User: The target is a thioredoxin-like fold domain-containing protein from the PVC group.

Target sequence: MRKIQVLGAGCSKCRTLAANAEQAVTDAGVEGEVVKVQEIADILAFDGVRALPALAVDGEVKACGRVLSPDEIRKLIG

Starting antibody Fv, with heavy (HC) and light (LC) chains each numbered sequentially: VH: EVKLVESGGGLVKLGGSLKLSCAASGFTLSRNNMSWVRQTPEKRLELVAAIFSKEDRIYYPDTVKGLFTISRDNAKNTLYLQMSRLKSEDTALYYCTRFIASDFEIGEFDYWGQGTSVTVSS VL: DIVLTQSTSSLSASLGDRVTITCRASQDIDGELSWYQQRPDGTVKLLIYYTDVLQSGVPSRFSGSGSGTDYSLTITNLEQEDIATYFCQQSIPNSPVTFGGGTKLEIK

Folding the sequences together gives this model.
Amino acid sequence: MRKIQVLGAGCSKCRTLAANAEQAVTDAGVEGEVVKVQEIADILAFDGVRALPALAVDGEVKACGRVLSPDEIRKLIG
Amino acid sequence: EVKLVESGGGLVKLGGSLKLSCAASGFTLSRNNMSWVRQTPEKRLELVAAIFSKEDRIYYPDTVKGLFTISRDNAKNTLYLQMSRLKSEDTALYYCTRFIASDFEIGEFDYWGQGTSVTVSS
Amino acid sequence: DIVLTQSTSSLSASLGDRVTITCRASQDIDGELSWYQQRPDGTVKLLIYYTDVLQSGVPSRFSGSGSGTDYSLTITNLEQEDIATYFCQQSIPNSPVTFGGGTKLEIK
């Protein structure tokens, strides 16, 4: 099961990224869980977070500082 | 390729009923958030029904609550809109749509069908 | 409900032009604004969501901007296929989604 982490303090941009990640999991047809990581201490435990919101797949940061589309996220998880 | 094809529109008398269908291909309808958006003769767009993939939660605006029913048949990969006690203001082009959501909050509508026309006459 | 006002209902421009279409919300919508293109044949496409995020497959000559209550869609290097009506839509949490009244773009 893939774990997609959306890193951010709960802003609207973070919510949009989480919605796109949910759709990407659906479109890819994989078993996956979107997890919102909102506490600063938990966010800082990820290596390579240069800006928020950030997206990680199975604990590995893949993108920072922008909202990825469902298609972009699908390519990262599939 | 994602495709949404609406059907079932037509001319209907005031107070009548009509059932619209939307055949989906290229994705599994039951895993996706689906809705109906209509465009009035004045060209205004409004959401009239939504069904979330999670928990099959359903939303209706107050204008159609108790009058319209959204449903789906997963075996047929088809979305429906049952409309009852139709009024002249229900005359519109009805689009089947997919929407993106998180936490049961509707976001954007990323796929649209071609629409099916409903005309309510007196 | 949140009212979206597109103050310009119709707009004429020449091929190659830069055009800007505006959308004003009746309250702060925190960037939760999308843009749609409706072609004359009725085909609707999502162009932009969350203010400035370009939908997959949409040409980069489309862009969005804004914050708070004031948002805009910009089209550069206008092409014949851009003849359409453009709608904004808001999606702020805890409020029903609503659409703007549309701006019809014509090529002169």

Reply: Every structure and binding outcome here comes from computation rather than experiment.

User: How does the first design, HC G107->I, fare?

Reply: It gives a predicted gain and becomes the parent sequence. Glycine at this CDR-H3 position has no consistent contact with the target, whereas isoleucine rests against target R15. HC R98 stops packing against target Q23, and LC V53 leaves target V67, but the added nonpolar surface against the target helix seems to outweigh both.

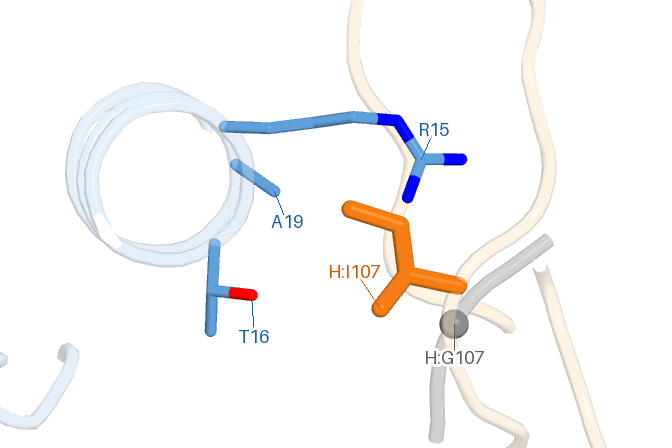
HC G107->I is shown with the old residue in gray, the new one in orange, and target R15, T16 and A19 in blue. Dashes in these pictures mark polar contacts in a single prediction; the text counts only contacts that most of the models share.

User: What about LC S95->T?

Reply: Predicted binding is essentially unchanged, so the parent sequence stays. Neither serine nor threonine keeps up a target contact from this CDR-L3 position, which probably leaves the extra methyl group with nothing to act on.

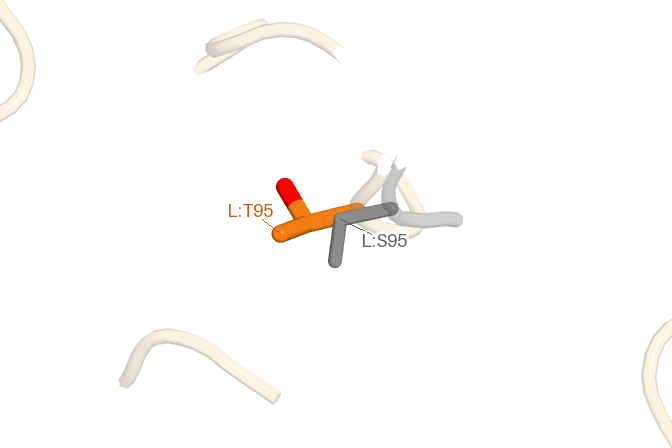
LC S95->T is shown with no target residue near enough to draw.

User: What does LC Y49->K do?

Reply: The result is a predicted loss, and tyrosine is kept. This framework residue lies against target T16 and hydrogen-bonds to target N20. With lysine, the complex cannot be modelled reliably. A flexible, charged chain is probably a poor substitute for a ring that offers both a flat surface and a well-placed hydroxyl.

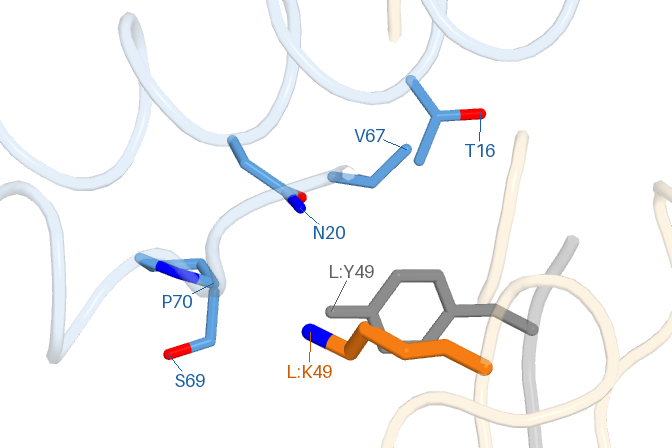
LC Y49->K appears with target T16, N20, V67, S69 and P70.

User: And HC R31->H, in CDR-H1?

Reply: The prediction is about level, and the replacement is not carried forward. Arginine only grazes target V25, T26, G29 and V30, while histidine grazes T26 alone. These peripheral contacts appear to contribute little.

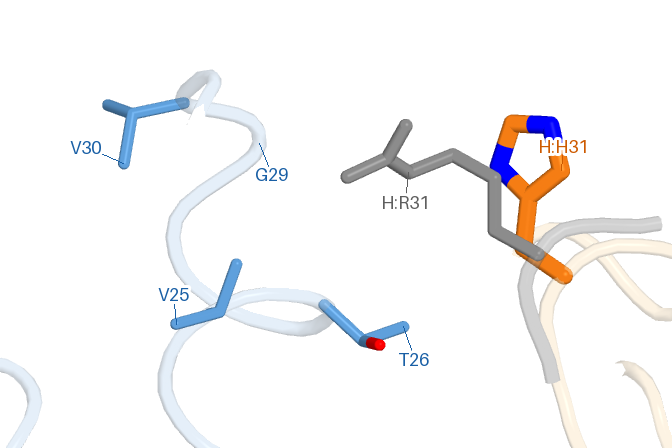
HC R31->H is drawn beside target V25, T26, G29 and V30.

User: How does HC I100->Y/S102->A compare with the parent sequence?

Reply: This CDR-H3 pair brings a predicted loss and is dropped. HC I100 packs against target A19 and Q23; tyrosine keeps Q23 and trades A19 for target P70. HC S102 sits against target A19 and hydrogen-bonds to target K36, but alanine has no hydroxyl and only brushes target R15 and A19. The salt bridge from HC R98 to target D27 also disappears. The missing polar links may explain the result, though neither replacement can be singled out.

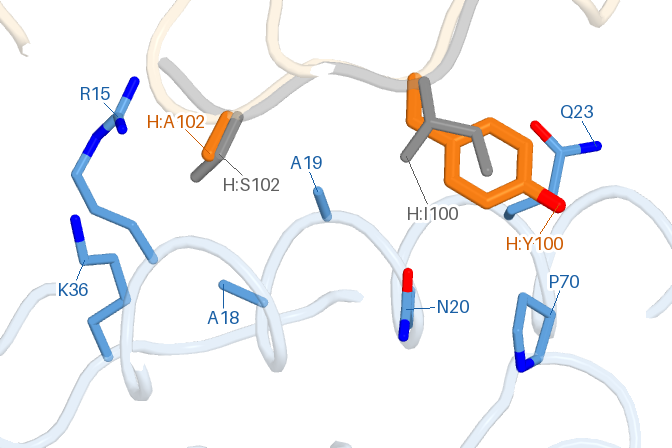
HC I100->Y/S102->A is shown with target residues including A19, Q23, K36 and P70.

User: What happens with HC R98->L / LC Y49->N?

Reply: A large predicted loss follows, and the parent sequence stands. No dependable pose emerges for this design. Leucine cannot form the salt bridge that HC R98 makes from CDR-H3 to target D27, and asparagine may be too short to match the contacts of LC Y49 with target T16 and N20. Either or both could be responsible.

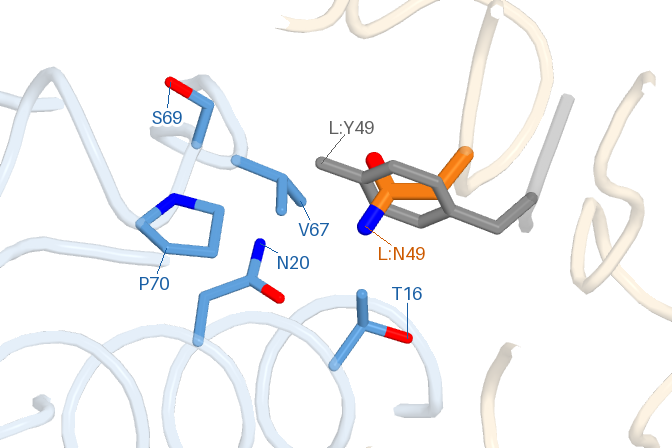
LC Y49->N appears with target T16, N20, V67, S69 and P70.

User: What comes of HC A101->S?

Reply: It makes no appreciable predicted difference, so alanine stays. This CDR-H3 residue just skims target A19. Serine does the same and also brushes target E22, but its hydroxyl finds no steady hydrogen bond to the target.

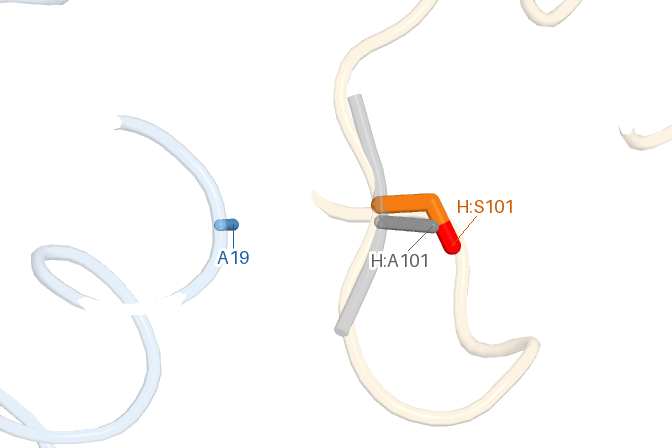
HC A101->S is drawn next to target A19.

User: And HC A101->L / LC S91->I?

Reply: That design is set aside with a large predicted loss. In the parent sequence, HC A101 lightly touches target A19, and LC S91 in CDR-L3 has a backbone hydrogen bond with target R15. The new contacts are unknown because the pose is uncertain. A backbone bond needs no particular side chain, so crowding by one or both bulkier residues is a plausible cause.

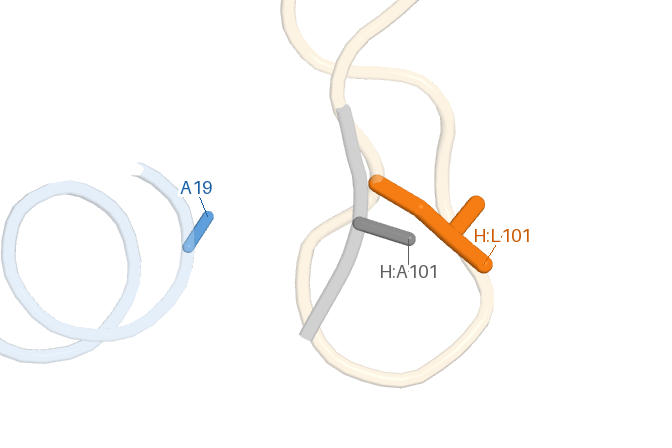
HC A101->L is drawn next to target A19.

User: What is the outcome for HC S102->R / LC Y50->P?

Reply: The predicted loss is large, and neither replacement is kept. HC S102 normally contacts target A19 and K36, while LC Y50 in CDR-L2 hydrogen-bonds to target S12 and lies against S12 and K13. The altered antibody has no trustworthy placement. Arginine would bring positive charge near target K36, and proline removes the aromatic ring while constraining the backbone, but this design cannot separate those effects.

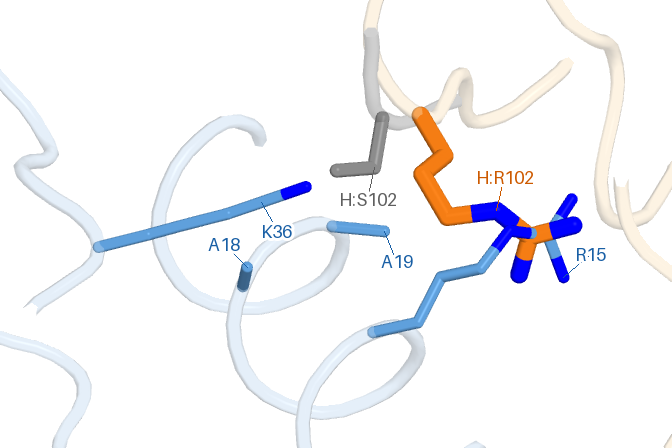
HC S102->R, overlaid on the pose of the parent sequence, is shown with target R15, A18, A19 and K36.

User: How about HC A101->V/I106->E?

Reply: These replacements produce a large predicted loss and are discarded. Both CDR-H3 positions make only glancing contacts beforehand, HC A101 with target A19 and HC I106 with target R15, and no reliable pose is found afterward. Such light contacts do not explain the result; a change in loop shape is one possibility.

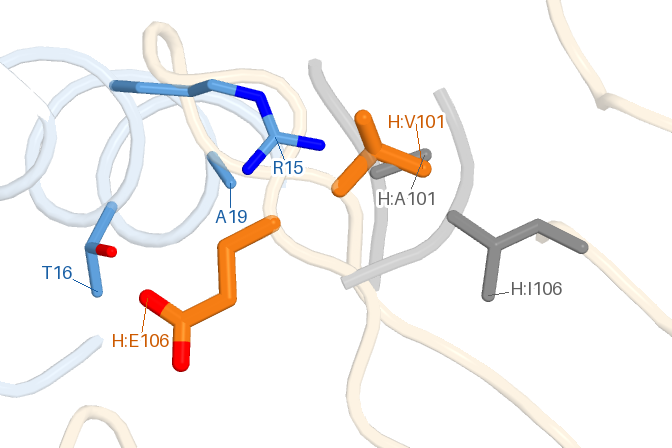
HC A101->V/I106->E, overlaid on the pose of the parent sequence, is shown with target R15, T16 and A19.

User: What does LC G31->D/E32->D do in CDR-L1?

Reply: A predicted gain makes this design the new parent sequence. LC position 31 has no steady target contact as glycine or aspartate. At LC position 32, the shorter acid keeps the salt bridge to target R15 and hydrogen-bonds to target S12, which glutamate only packed against. Meanwhile, LC D30 and Y50 each give up a hydrogen bond to S12. Aspartate may fit this spot more neatly, or the extra negative charge may suit the basic patch at target K13 and R15, so the credit belongs to the pair.

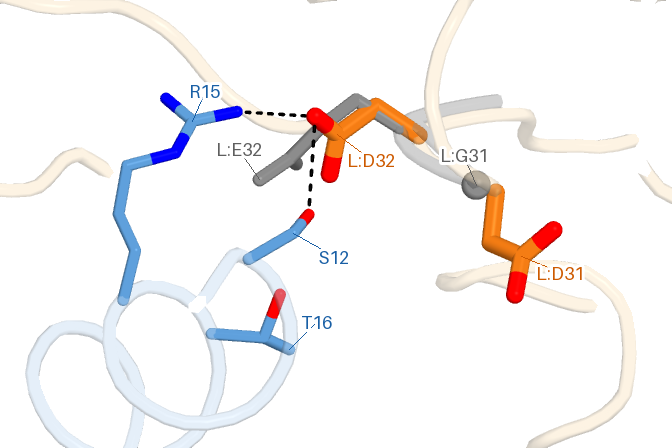
LC G31->D/E32->D appears with target S12, R15 and T16.

User: What about HC S102->R by itself?

Reply: Alone, it causes a large predicted loss, and serine is retained. Serine fits against target A19 and hydrogen-bonds to K36 on a target strand, whereas arginine leaves the binding pose unresolved. A long, positive side chain probably meets crowding and repulsion near target R15 and K36. This replacement could therefore account for the earlier loss alongside LC Y50->P, although that does not show proline to be harmless.

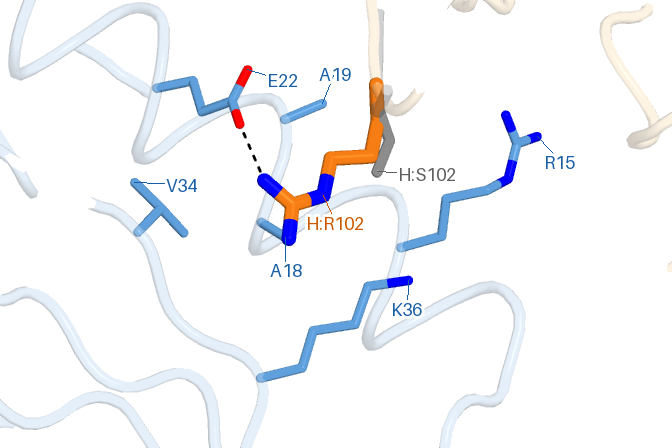
HC S102->R is shown with target residues including R15, A19, E22 and K36.

User: How does HC I107->A / LC Y50->F turn out?

Reply: It shows a large predicted loss, leaving the parent sequence in place. Alanine gives up the packing of HC I107 against target R15. Phenylalanine lacks the tyrosine hydroxyl but still meets target S12 and K13, adding T16 and V67. Elsewhere, target R15 loses its salt bridge with HC E105 and its backbone hydrogen bond with LC S91, and LC D32 no longer bonds to target S12. The network around R15 seems to loosen, though the blame cannot be assigned to one replacement.

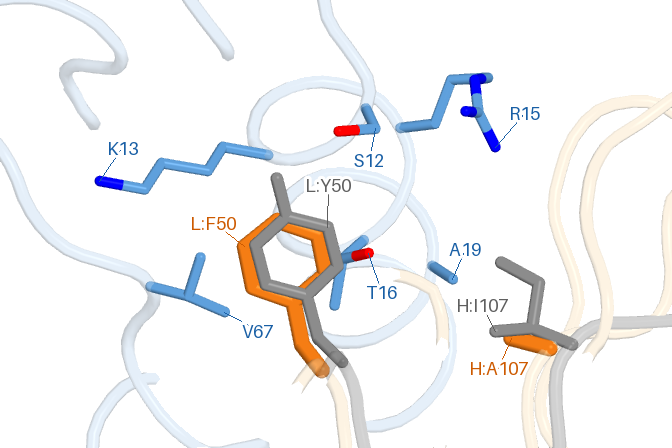
HC I107->A / LC Y50->F appears with target S12, K13, R15, T16, A19 and V67.

User: And LC P93->E, in CDR-L3?

Reply: This one is a predicted gain and joins the parent sequence. Proline packs against target R15, while glutamate only skims it. LC D30 and Y50 regain hydrogen bonds to target S12 as LC D32 loses its own. The direct contact does not explain the improvement, since no new salt bridge appears. A freer backbone or longer-range attraction to R15 may contribute.

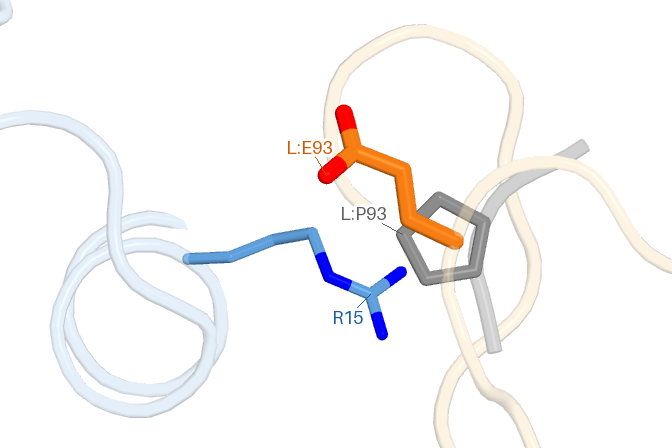
LC P93->E is drawn beside target R15.

User: What follows from HC I100->R?

Reply: The design earns a predicted gain and takes over as the parent sequence. Isoleucine contacts target A19 and Q23; arginine keeps Q23, reaches target P70 and hydrogen-bonds to target N20. Its long stem can pack while its tip donates hydrogen bonds, which seems to suit this partly polar surface. Tyrosine also reached P70, but without the N20 bond and together with a second replacement, so that comparison is only suggestive.

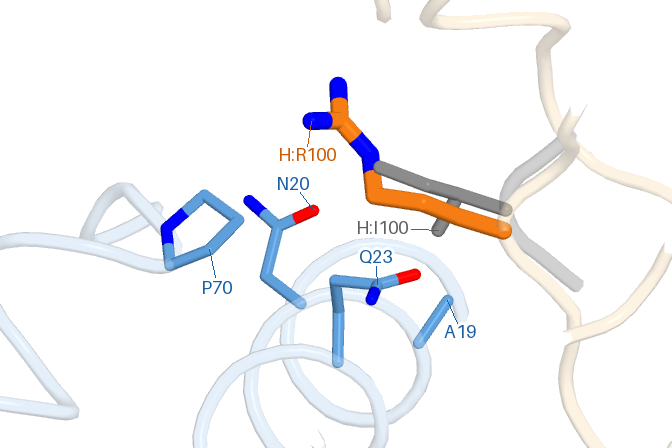
HC I100->R is shown with target A19, N20, Q23 and P70.

User: How does HC I107->V fare?

Reply: Predicted binding holds about steady, and isoleucine remains. In the current parent sequence, HC I107 rests against target A19, and valine does likewise. The smaller branched, nonpolar side chain appears sufficient for that contact.

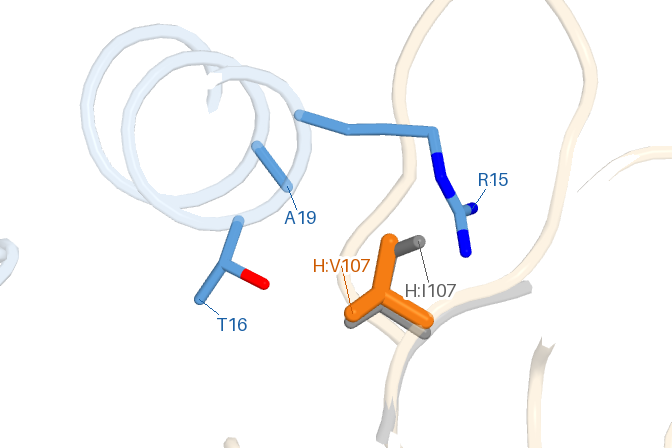
HC I107->V appears with target R15, T16 and A19.

User: Which design is best overall?

Reply: It is the one carrying HC I100->R/G107->I and LC G31->D/E32->D/P93->E, with a large predicted gain over the start and a confidently modelled interface.

Its sequence: VH: EVKLVESGGGLVKLGGSLKLSCAASGFTLSRNNMSWVRQTPEKRLELVAAIFSKEDRIYYPDTVKGLFTISRDNAKNTLYLQMSRLKSEDTALYYCTRFRASDFEIIEFDYWGQGTSVTVSS VL: DIVLTQSTSSLSASLGDRVTITCRASQDIDDDLSWYQQRPDGTVKLLIYYTDVLQSGVPSRFSGSGSGTDYSLTITNLEQEDIATYFCQQSIENSPVTFGGGTKLEIK

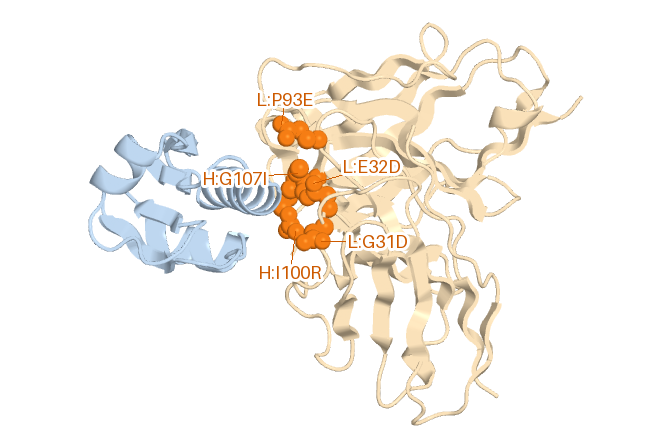
The whole final complex has the target in pale blue, the binder in pale orange, and side chains that differ from the start as orange spheres.

User: What does this target want from a binder?

Reply: The predictions favor acidic residues around target R15, with salt bridges from HC E105 and LC D32, packing from LC E93 and a backbone hydrogen bond from LC S91. They favor a branched, nonpolar side chain at HC 107 against target A19, and a long hydrogen-bond donor at HC 100 reaching target N20. The rings of LC Y49 and Y50 cover target S12, K13 and T16, while small, polar HC S102 and acidic HC D103 hold target K36. HC R98, K54 and N32 pair with target D27, E22 and Q23, respectively.

The predictions disfavor arginine at HC 102 and lysine at LC 49. On the weaker evidence of paired replacements, they also argue against removing the charge of HC R98 or the hydroxyl of HC S102, shrinking HC 107 to alanine, adding bulk at HC 101 or LC 91, and placing an acid at HC 106.